# Reading a minibinder's interface with a Holliday junction resolvase

Let's begin with a 94-residue helical minibinder, lying with its second and third helices against our target, a Holliday junction resolvase from Actinomycetes. Every structure and binding effect we discuss is computed, and nothing has been measured.

The target: MNKPKQRGTAAETAVVRYLRGHGWPSAERRALRGRDDAGDITGTPGIAWEVKGGDMARNASDNDIARWMVETEVERANARAAVGVLVVQRRGVGAPNAGRWWAVLPANSPLLRGGPVDHDCPVRLVLADAVTLARHAGFGDSAEVPA

The starting binder: PKKIAKKYKKKFEKMFKKNLKEGNIPKAMIETFDIFGGLHEEFPDKFSEDEIDDILEELMKVLEKAEKDLENADKYIEELVKKFENFLKKIGVL

Here is the predicted structure of the unmutated complex.
């Protein structure tokens, strides 16, 4: 169970902190055991989050992204969430600025207004933009100011 | 500059003493980022994104250990403060 770049505690904390300031004041890291089943973050009803940080995330191959998207979909289903989001640390963007990291969604995600797209190919957004889309779609609490 | 760095060191120590005493490791992790945000605003050109990530990873690892061993909170607080102090010296503000 030893992950190569470990669990990415700093990366998960960075995303939790960002979410707490942008619509999910109760967001927190999920306990290690729950992480394997329902995603890395709890306190975000309707959305399951998978977070990848460190060098593997910065240098992620297409194959890495595909594998992590499968993990994210499993976690979404286990959490009975409407949306699964894979967050990937972006080269050149440190953890305090996680809003600029990548958020990867399947093309058929409820957050994407792609019309009759029935493919689940990955679509990459900046995390801040994915959060904005989620808020417009009705996820998250009313949060008008940053925390 | 050196006064500001010492202020952040005291703020860092106080935050960990409070949160680890209460057993609130998740809050300690979050507030560590808040402190580094403030530190970056004070010294925006003193450290790189990689240096920030490296020190945050080190601190998060210590906090993970503390979460499983809160009986030794004082030891972990001492380690966290020492790592932060060494970082401040490394970037030349302390």
């Amino acid at each position: 169970m030893n992950k190569p770049k470990q669990r990415g505690t700093a990366a998960e904390t960075a995303v939790v902190r960002y979410l707490r300031g942008h619509g999910w004041p109760s967001a927190e890291r999920r306990a290690l055991r729950g992480r394997d089943d329902a995603g890395d973050i709890t306190g975000t009803p309707g959305i399951a989050w998978e977070v990848k940080g460190g060098d593997m995330a910065r240098n992620a191959s297409d194959n890495d992204i595909a594998r992590w998207m499968v993990e994210t979909e499993v976690e979404r289903a286990n959490a009975r969430a409407a949306v699964g989001v894979l967050v990937v640390q972006r080269r050149g963007v440190g953890a305090p600025n996680a809003g600029r990291w990548w958020a990867v969604l399947p093309a058929n995600s409820p957050l994407l207004r792609g019309g009759p797209v029935d493919h689940d190919c990955p679509v990459r957004l900046v995390l801040a933009d994915a959060v904005t889309l989620a808020r417009h779609a009705g996820f998250g609490d009313s949060a008008e100011v940053p925390a | 500059p050196k006064k500001i760095a010492k202020k952040y060191k005291k703020k860092f120590e106080k935050m960990f003493k409070k949160n680890l005493k209460e057993g609130n490791i998740p809050k300690a992790m979050i507030e560590t980022f808040d402190i580094f945000g403030g530190l970056h605003e004070e010294f925006p050109d003193k450290f790189s994104e990689d240096e920030i990530d490296d020190i945050l990873e080190e601190l998060m690892k210590v906090l993970e250990k503390a979460e499983k061993d809160l009986e030794n909170a004082d030891k972990y607080i001492e380690e966290l403060v020492k790592k932060f102090e060494n970082f401040l010296k490394k970037i030349g503000v302390l």

The binder's helix 2 meets the target helix running through Thr9, Ala10, Thr13, Ala14 and Arg17. Helix 3 touches that helix too, and extends to the target's Arg58 and its loop around Gly94, Ala95 and Pro96. Each variant makes two swaps in the parent sequence, meaning the best binder so far.

## 1. E49A and M60E

The binder's Glu49 hydrogen-bonds to the target's Gly94 backbone and Asn97, while Met60 rests against Thr9, Ala10 and Thr13. With these swaps, the predicted complex is far weaker. No reliable placement emerges. Lost hydrogen bonds or a charge on an uncharged patch could each be responsible.

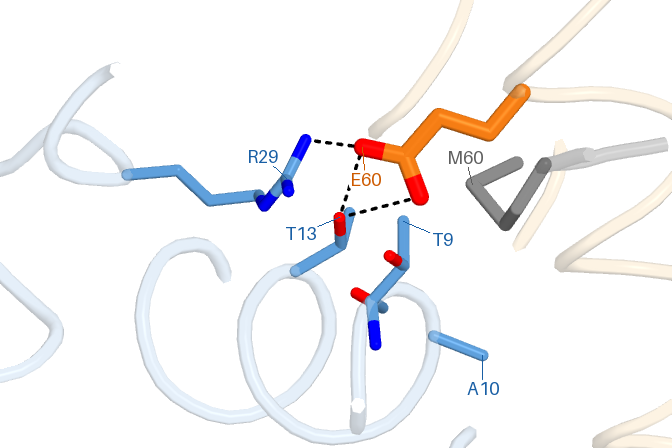
M60E near the target's Thr9, Ala10 and Thr13, with the old side chain gray, the new one orange and target residues blue. The close-ups each come from a single predicted structure, whose polar contacts are dashed; the discussion ignores those that don't recur across predictions.

## 2. P1S and E49D

The binder's Pro1 has no steady contact, and Glu49 again starts with its two hydrogen-bond partners. This variant is predicted to bind more avidly than the parent sequence, and we keep both swaps. Ser1 stays clear of the target, while Asp49 gives up those bonds and lies against the target's Val93 and Gly94. A shorter side chain may suit that loop, though its effect isn't isolated.

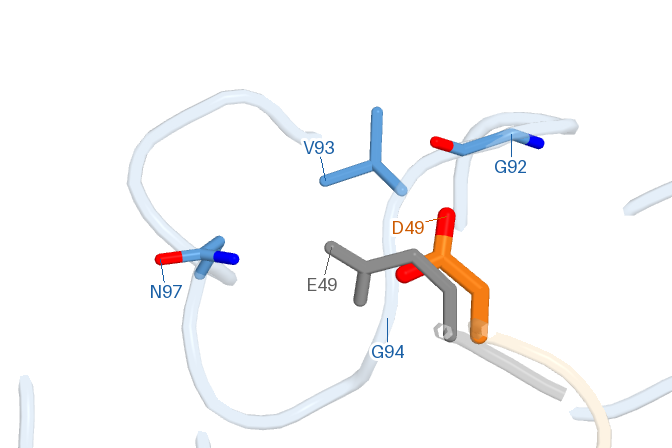
E49D beside the target's Val93, Gly94 and Asn97.

## 3. D53N and E64D

The binder's Asp53 pairs with the target's Arg58, touches Gly94, and hydrogen-bonds to Gln89 and the Ala95 backbone. Glu64 bonds to the target's Thr9 and pairs with Arg29. The variant is predicted to perform far worse than its parent. Both salt bridges go, as does the Gln89 bond, and the binder's Met60 leaves Thr13. Its Glu57 picks up Arg58, apparently without making up the loss.

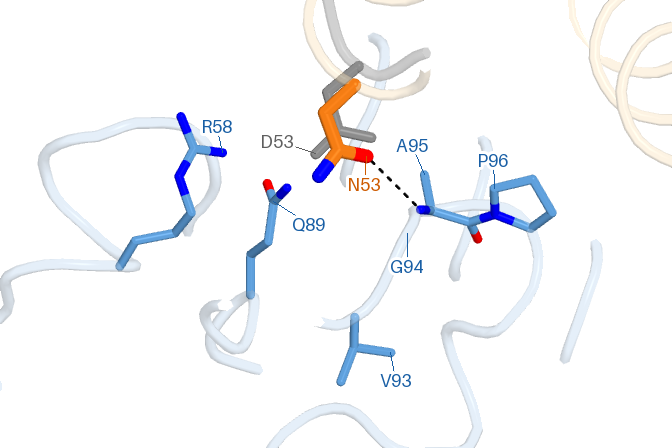
D53N with the target's Arg58, Gln89 and Ala95.

## 4. F33E and D49G

The binder's Phe33 spans the target's Ala10, Thr13, Ala14, Arg17, Ala95 and Pro96; Asp49 touches Val93 and Gly94. When we introduce these swaps, the modelled complex is much weaker, with no trustworthy pose. Glutamate may be costly to bury in this largely nonpolar hollow, and glycine may loosen helix 3.

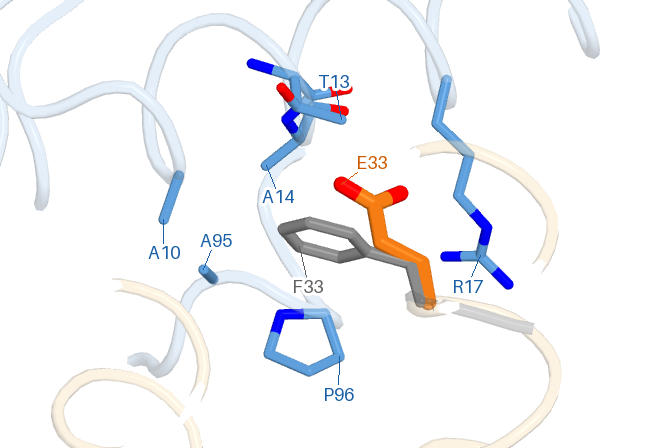
F33E laid onto the parent's pose, among the target's Thr13, Ala14, Arg17 and Pro96.

## 5. D34Q and L56A

The binder's Asp34 forms a salt bridge with the target's Arg17, and Leu56 leans on Pro96. This variant is expected to bind far less avidly than the parent. Its position on the target is uncertain, perhaps because it sheds both a charge pair and nonpolar bulk.

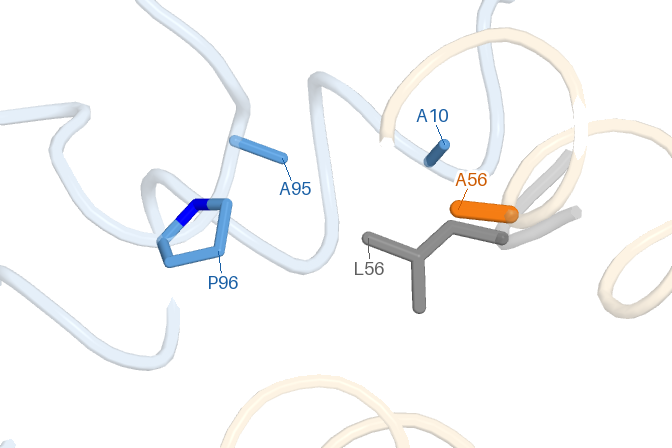
L56A near the target's Ala10, Ala95 and Pro96.

## 6. D49E and E64M

The binder's Asp49 sits against the target's Val93 and Gly94, and Glu64 engages Thr9 and Arg29. This variant performs worse than the parent in the prediction. Glu49 reaches the target's Arg58 and the Gly92 backbone, but Met64 merely touches Thr9. Losing the polar contacts at 64 may outweigh what 49 gains.

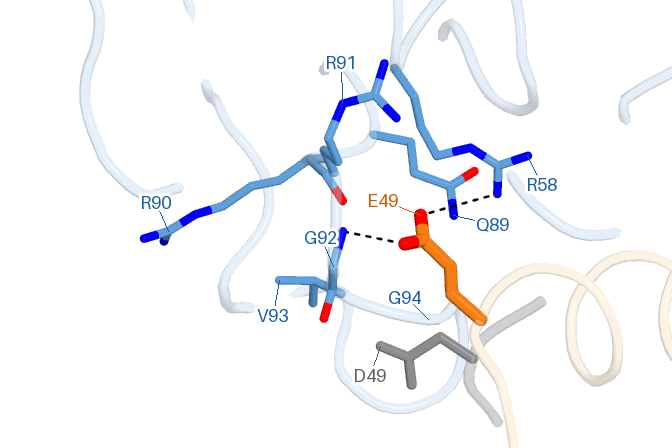
D49E with the target's Arg58, Arg91, Gly92 and Val93.

## 7. F33I and D53N

The binder's Phe33 fills the hollow between the target's helix and loop, while Asp53 links Arg58, Gln89 and the loop backbone. With these swaps, the computed complex is far tighter, and this becomes our parent sequence.

Ile33 keeps all of phenylalanine's partners except Ala10. Asn53 drops Arg58 and Gln89 but hydrogen-bonds to the backbone of both Val93 and Ala95. The binder's Asp50 now bonds to the target's Gly92 backbone and Met29 reaches Thr13, although Leu56 leaves Pro96 and Glu64 leaves Arg29.

Perhaps the smaller isoleucine lets the loop settle against helix 3. Remember that D53N also appeared in variant 3, so its company seems to matter, and neither swap earns sole credit.

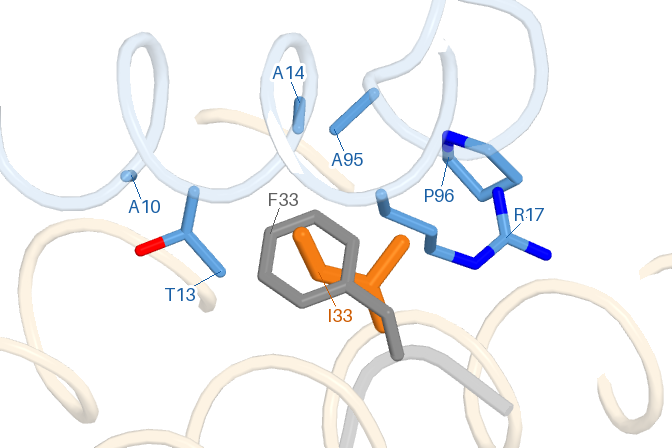
F33I among the target's Thr13, Ala14, Arg17, Ala95 and Pro96.

## 8. I30W and D34Y

The binder's Ile30 lies along the target's Arg17 and Arg20, and Asp34 pairs with Arg17. This variant is predicted to bind much less avidly than the parent. Trp30 touches only Arg20, and Tyr34 meets Arg17 without a complementary charge. Aromatic bulk seems a poor substitute for the original arrangement.

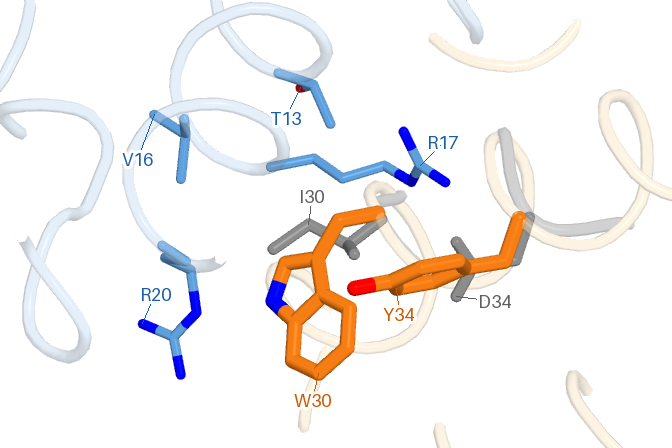
I30W and D34Y beside the target's Arg17 and Arg20.

## 9. M29I and L56Y

The binder's Met29 covers the target's Thr9 and Thr13, while Leu56 just brushes Ala10 and Ala95. We predict this variant performs far worse than the parent. It finds no dependable pose. Isoleucine may lack methionine's reach, or tyrosine may crowd the interface.

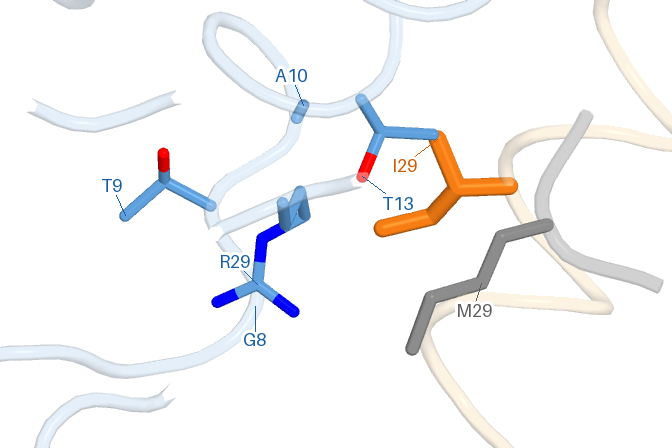
M29I near the target's Thr9 and Thr13.

## 10. L56E and E64H

The binder's Leu56 grazes the target's Ala10 and Ala95, and Glu64 hydrogen-bonds to Thr9. After these swaps, the predicted complex is much weaker. His64 keeps that bond and Glu56 makes only faint contact, yet the binder's Met29 loses Thr13, and Asn53 loses Val93 and Gly94. A charge in nonpolar surroundings at 56 could be unsettling its neighbors.

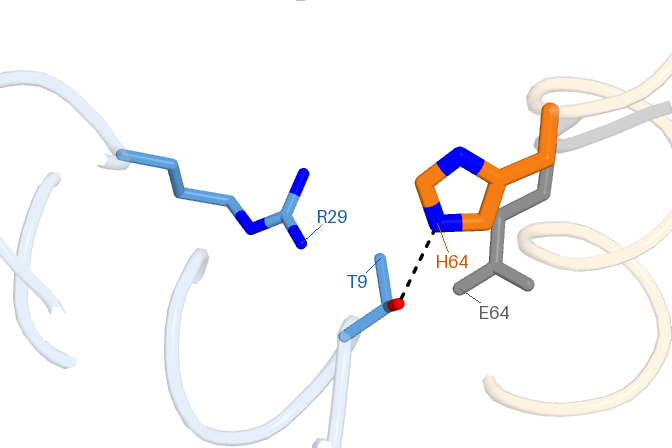
E64H with the target's Thr9 and Arg29.

## 11. S1M and D49E

The binder's Ser1 has no lasting contact, and Asp49 lies along the target's Gly92, Val93 and Gly94. This variant is expected to bind about as well as the parent, so the parent stays. Met1 remains free. Glu49 leaves Gly92, bonds to the target's Gly94 backbone and Asn97, and pairs with Arg100. Extra polar contacts need not help, and either acid seems acceptable in this background.

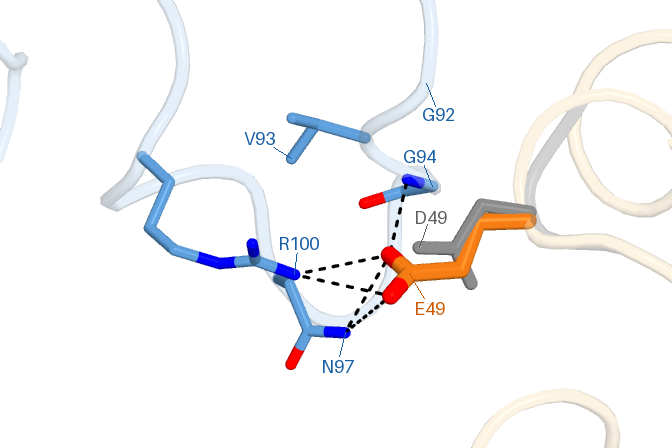
D49E with the target's Gly94, Asn97 and Arg100.

## 12. D34T and D49G

The binder's Asp34 pairs with the target's Arg17, and Asp49 follows the loop from Gly92 to Gly94. The variant's computed performance is far below the parent's, and its placement is unresolved. Removing two acids beside an arginine-rich surface plausibly hurts, as might glycine's flexibility.

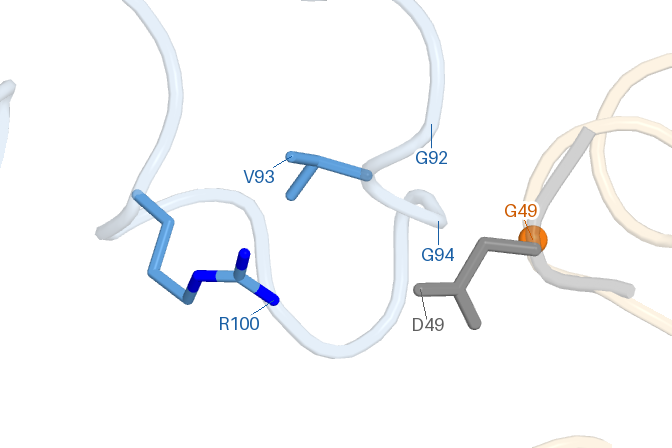
D49G laid onto the parent's pose, beside the target's Gly92, Val93 and Gly94.

## 13. I33T and D49F

The binder's Ile33 occupies the hollow around the target's Ala14 and Pro96, and Asp49 flanks the loop. With these swaps in, the modelled complex is far weaker and has no convincing arrangement. Threonine may be too small and polar for the hollow, or phenylalanine too bulky for the loop.

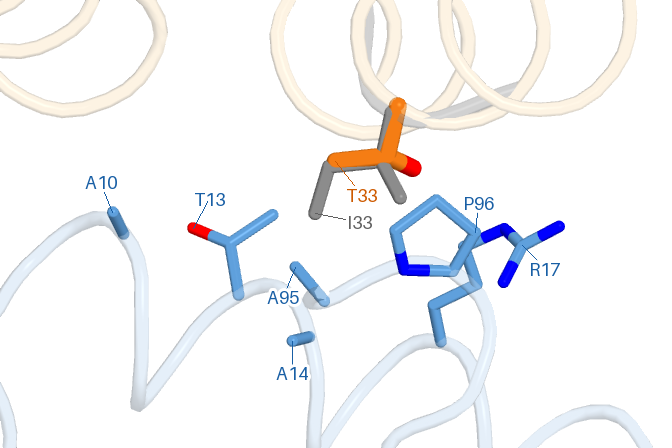
I33T laid onto the parent's pose, among the target's Thr13, Ala14, Ala95 and Pro96.

## 14. F36W and N53I

The binder's Phe36 skims the target's Pro96, while Asn53 bonds to the Val93 and Ala95 backbone. This variant is expected to bind less avidly than the parent. Trp36 remains peripheral, and Ile53 touches Ala10 instead of the loop. The binder's Glu57 gains a bond to the target's Thr9 backbone, but Asp54 loses its salt bridge to Arg58. Isoleucine's side chain cannot hydrogen-bond, which likely contributes.

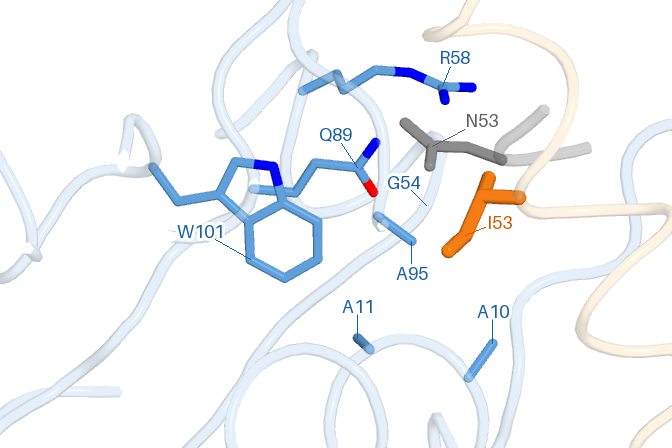
N53I near the target's Ala10, Arg58 and Ala95.

## 15. I33K and E64Q

The binder's Ile33 nestles between the target's helix and loop, and Glu64 bonds to Thr9. This variant is predicted to fare far worse than the parent. We get no credible pose. Lysine would bring positive charge into the hollow beside the target's Arg17, a likely penalty, though we can't separate it from the change at 64.

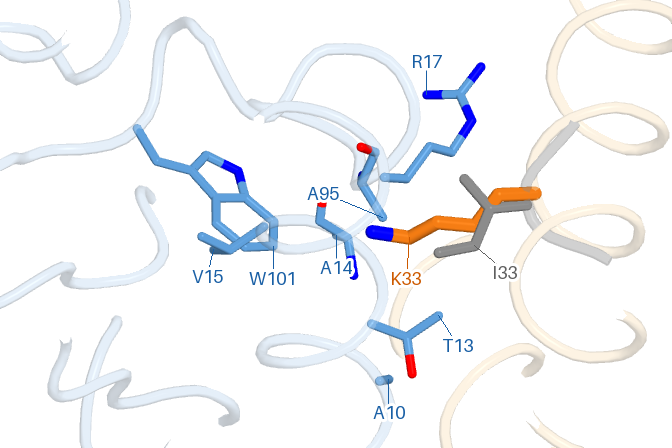
I33K laid onto the parent's pose, among the target's Ala14, Arg17 and Ala95.

## 16. G37E and L56I

The binder's Gly37 lightly meets the target's Pro96, as Leu56 does Ala10 and Ala95. When these swaps are introduced, predicted binding is about the same, and we keep the parent. Glu37 pairs with the target's Arg17 and touches Pro96, Ile56 behaves much like leucine, and the binder's Glu57 takes over Arg58 from Asp54. The contacts don't explain why the added salt bridge brings no gain.

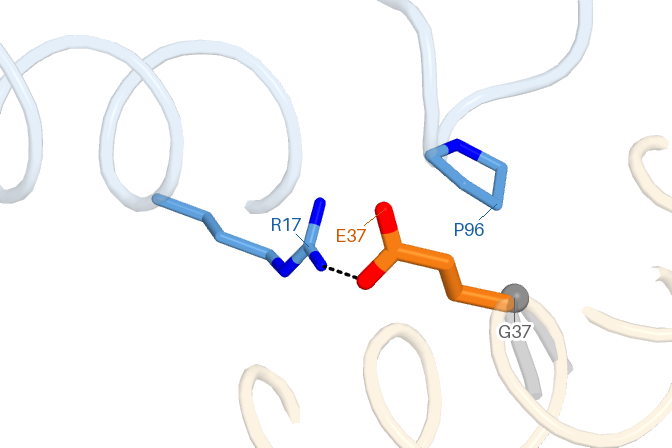
G37E beside the target's Arg17 and Pro96.

## The resulting binder

Our best design is variant 7, carrying P1S, F33I, E49D and D53N. It is predicted to bind far better than the start, with a confidently modelled interface.

Its sequence: SKKIAKKYKKKFEKMFKKNLKEGNIPKAMIETIDIFGGLHEEFPDKFSDDEINDILEELMKVLEKAEKDLENADKYIEELVKKFENFLKKIGVL

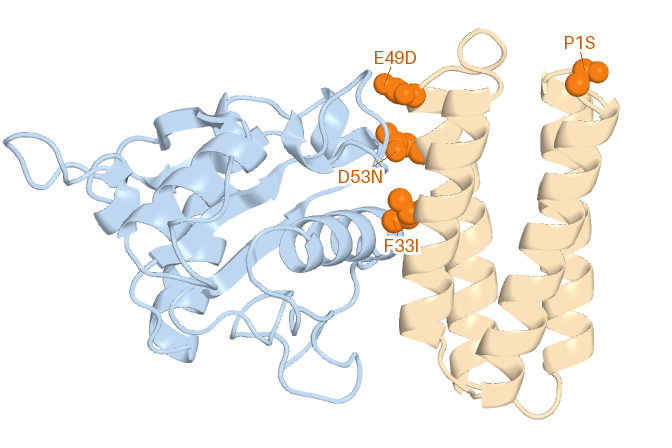
The whole final complex, with the target pale blue, the binder pale orange and side chains that differ from the start as orange spheres.

So what does this target want? Because swaps came in pairs, our answers are inferences. The predictions favor a nonpolar center: isoleucine at binder position 33 between the target's helix and loop, methionines at 29 and 60 over Thr9 and Thr13, Ile30 along Arg17 and Arg20, and Ile52 against Pro96. Leucine or isoleucine suits position 56.

Around that center, they favor Asp34 paired with the target's Arg17, an acid within reach of Arg58, and Glu64 bonded to Thr9. Along the target's loop, they favor an acid at binder position 49, with Asp50 and Asn53 hydrogen-bonding to the backbone.

They argue against charged or polar side chains at 33, acids at 56 or 60, glycine at 49, large aromatics at 30, 34, 49 or 56, and giving up the acid at 34.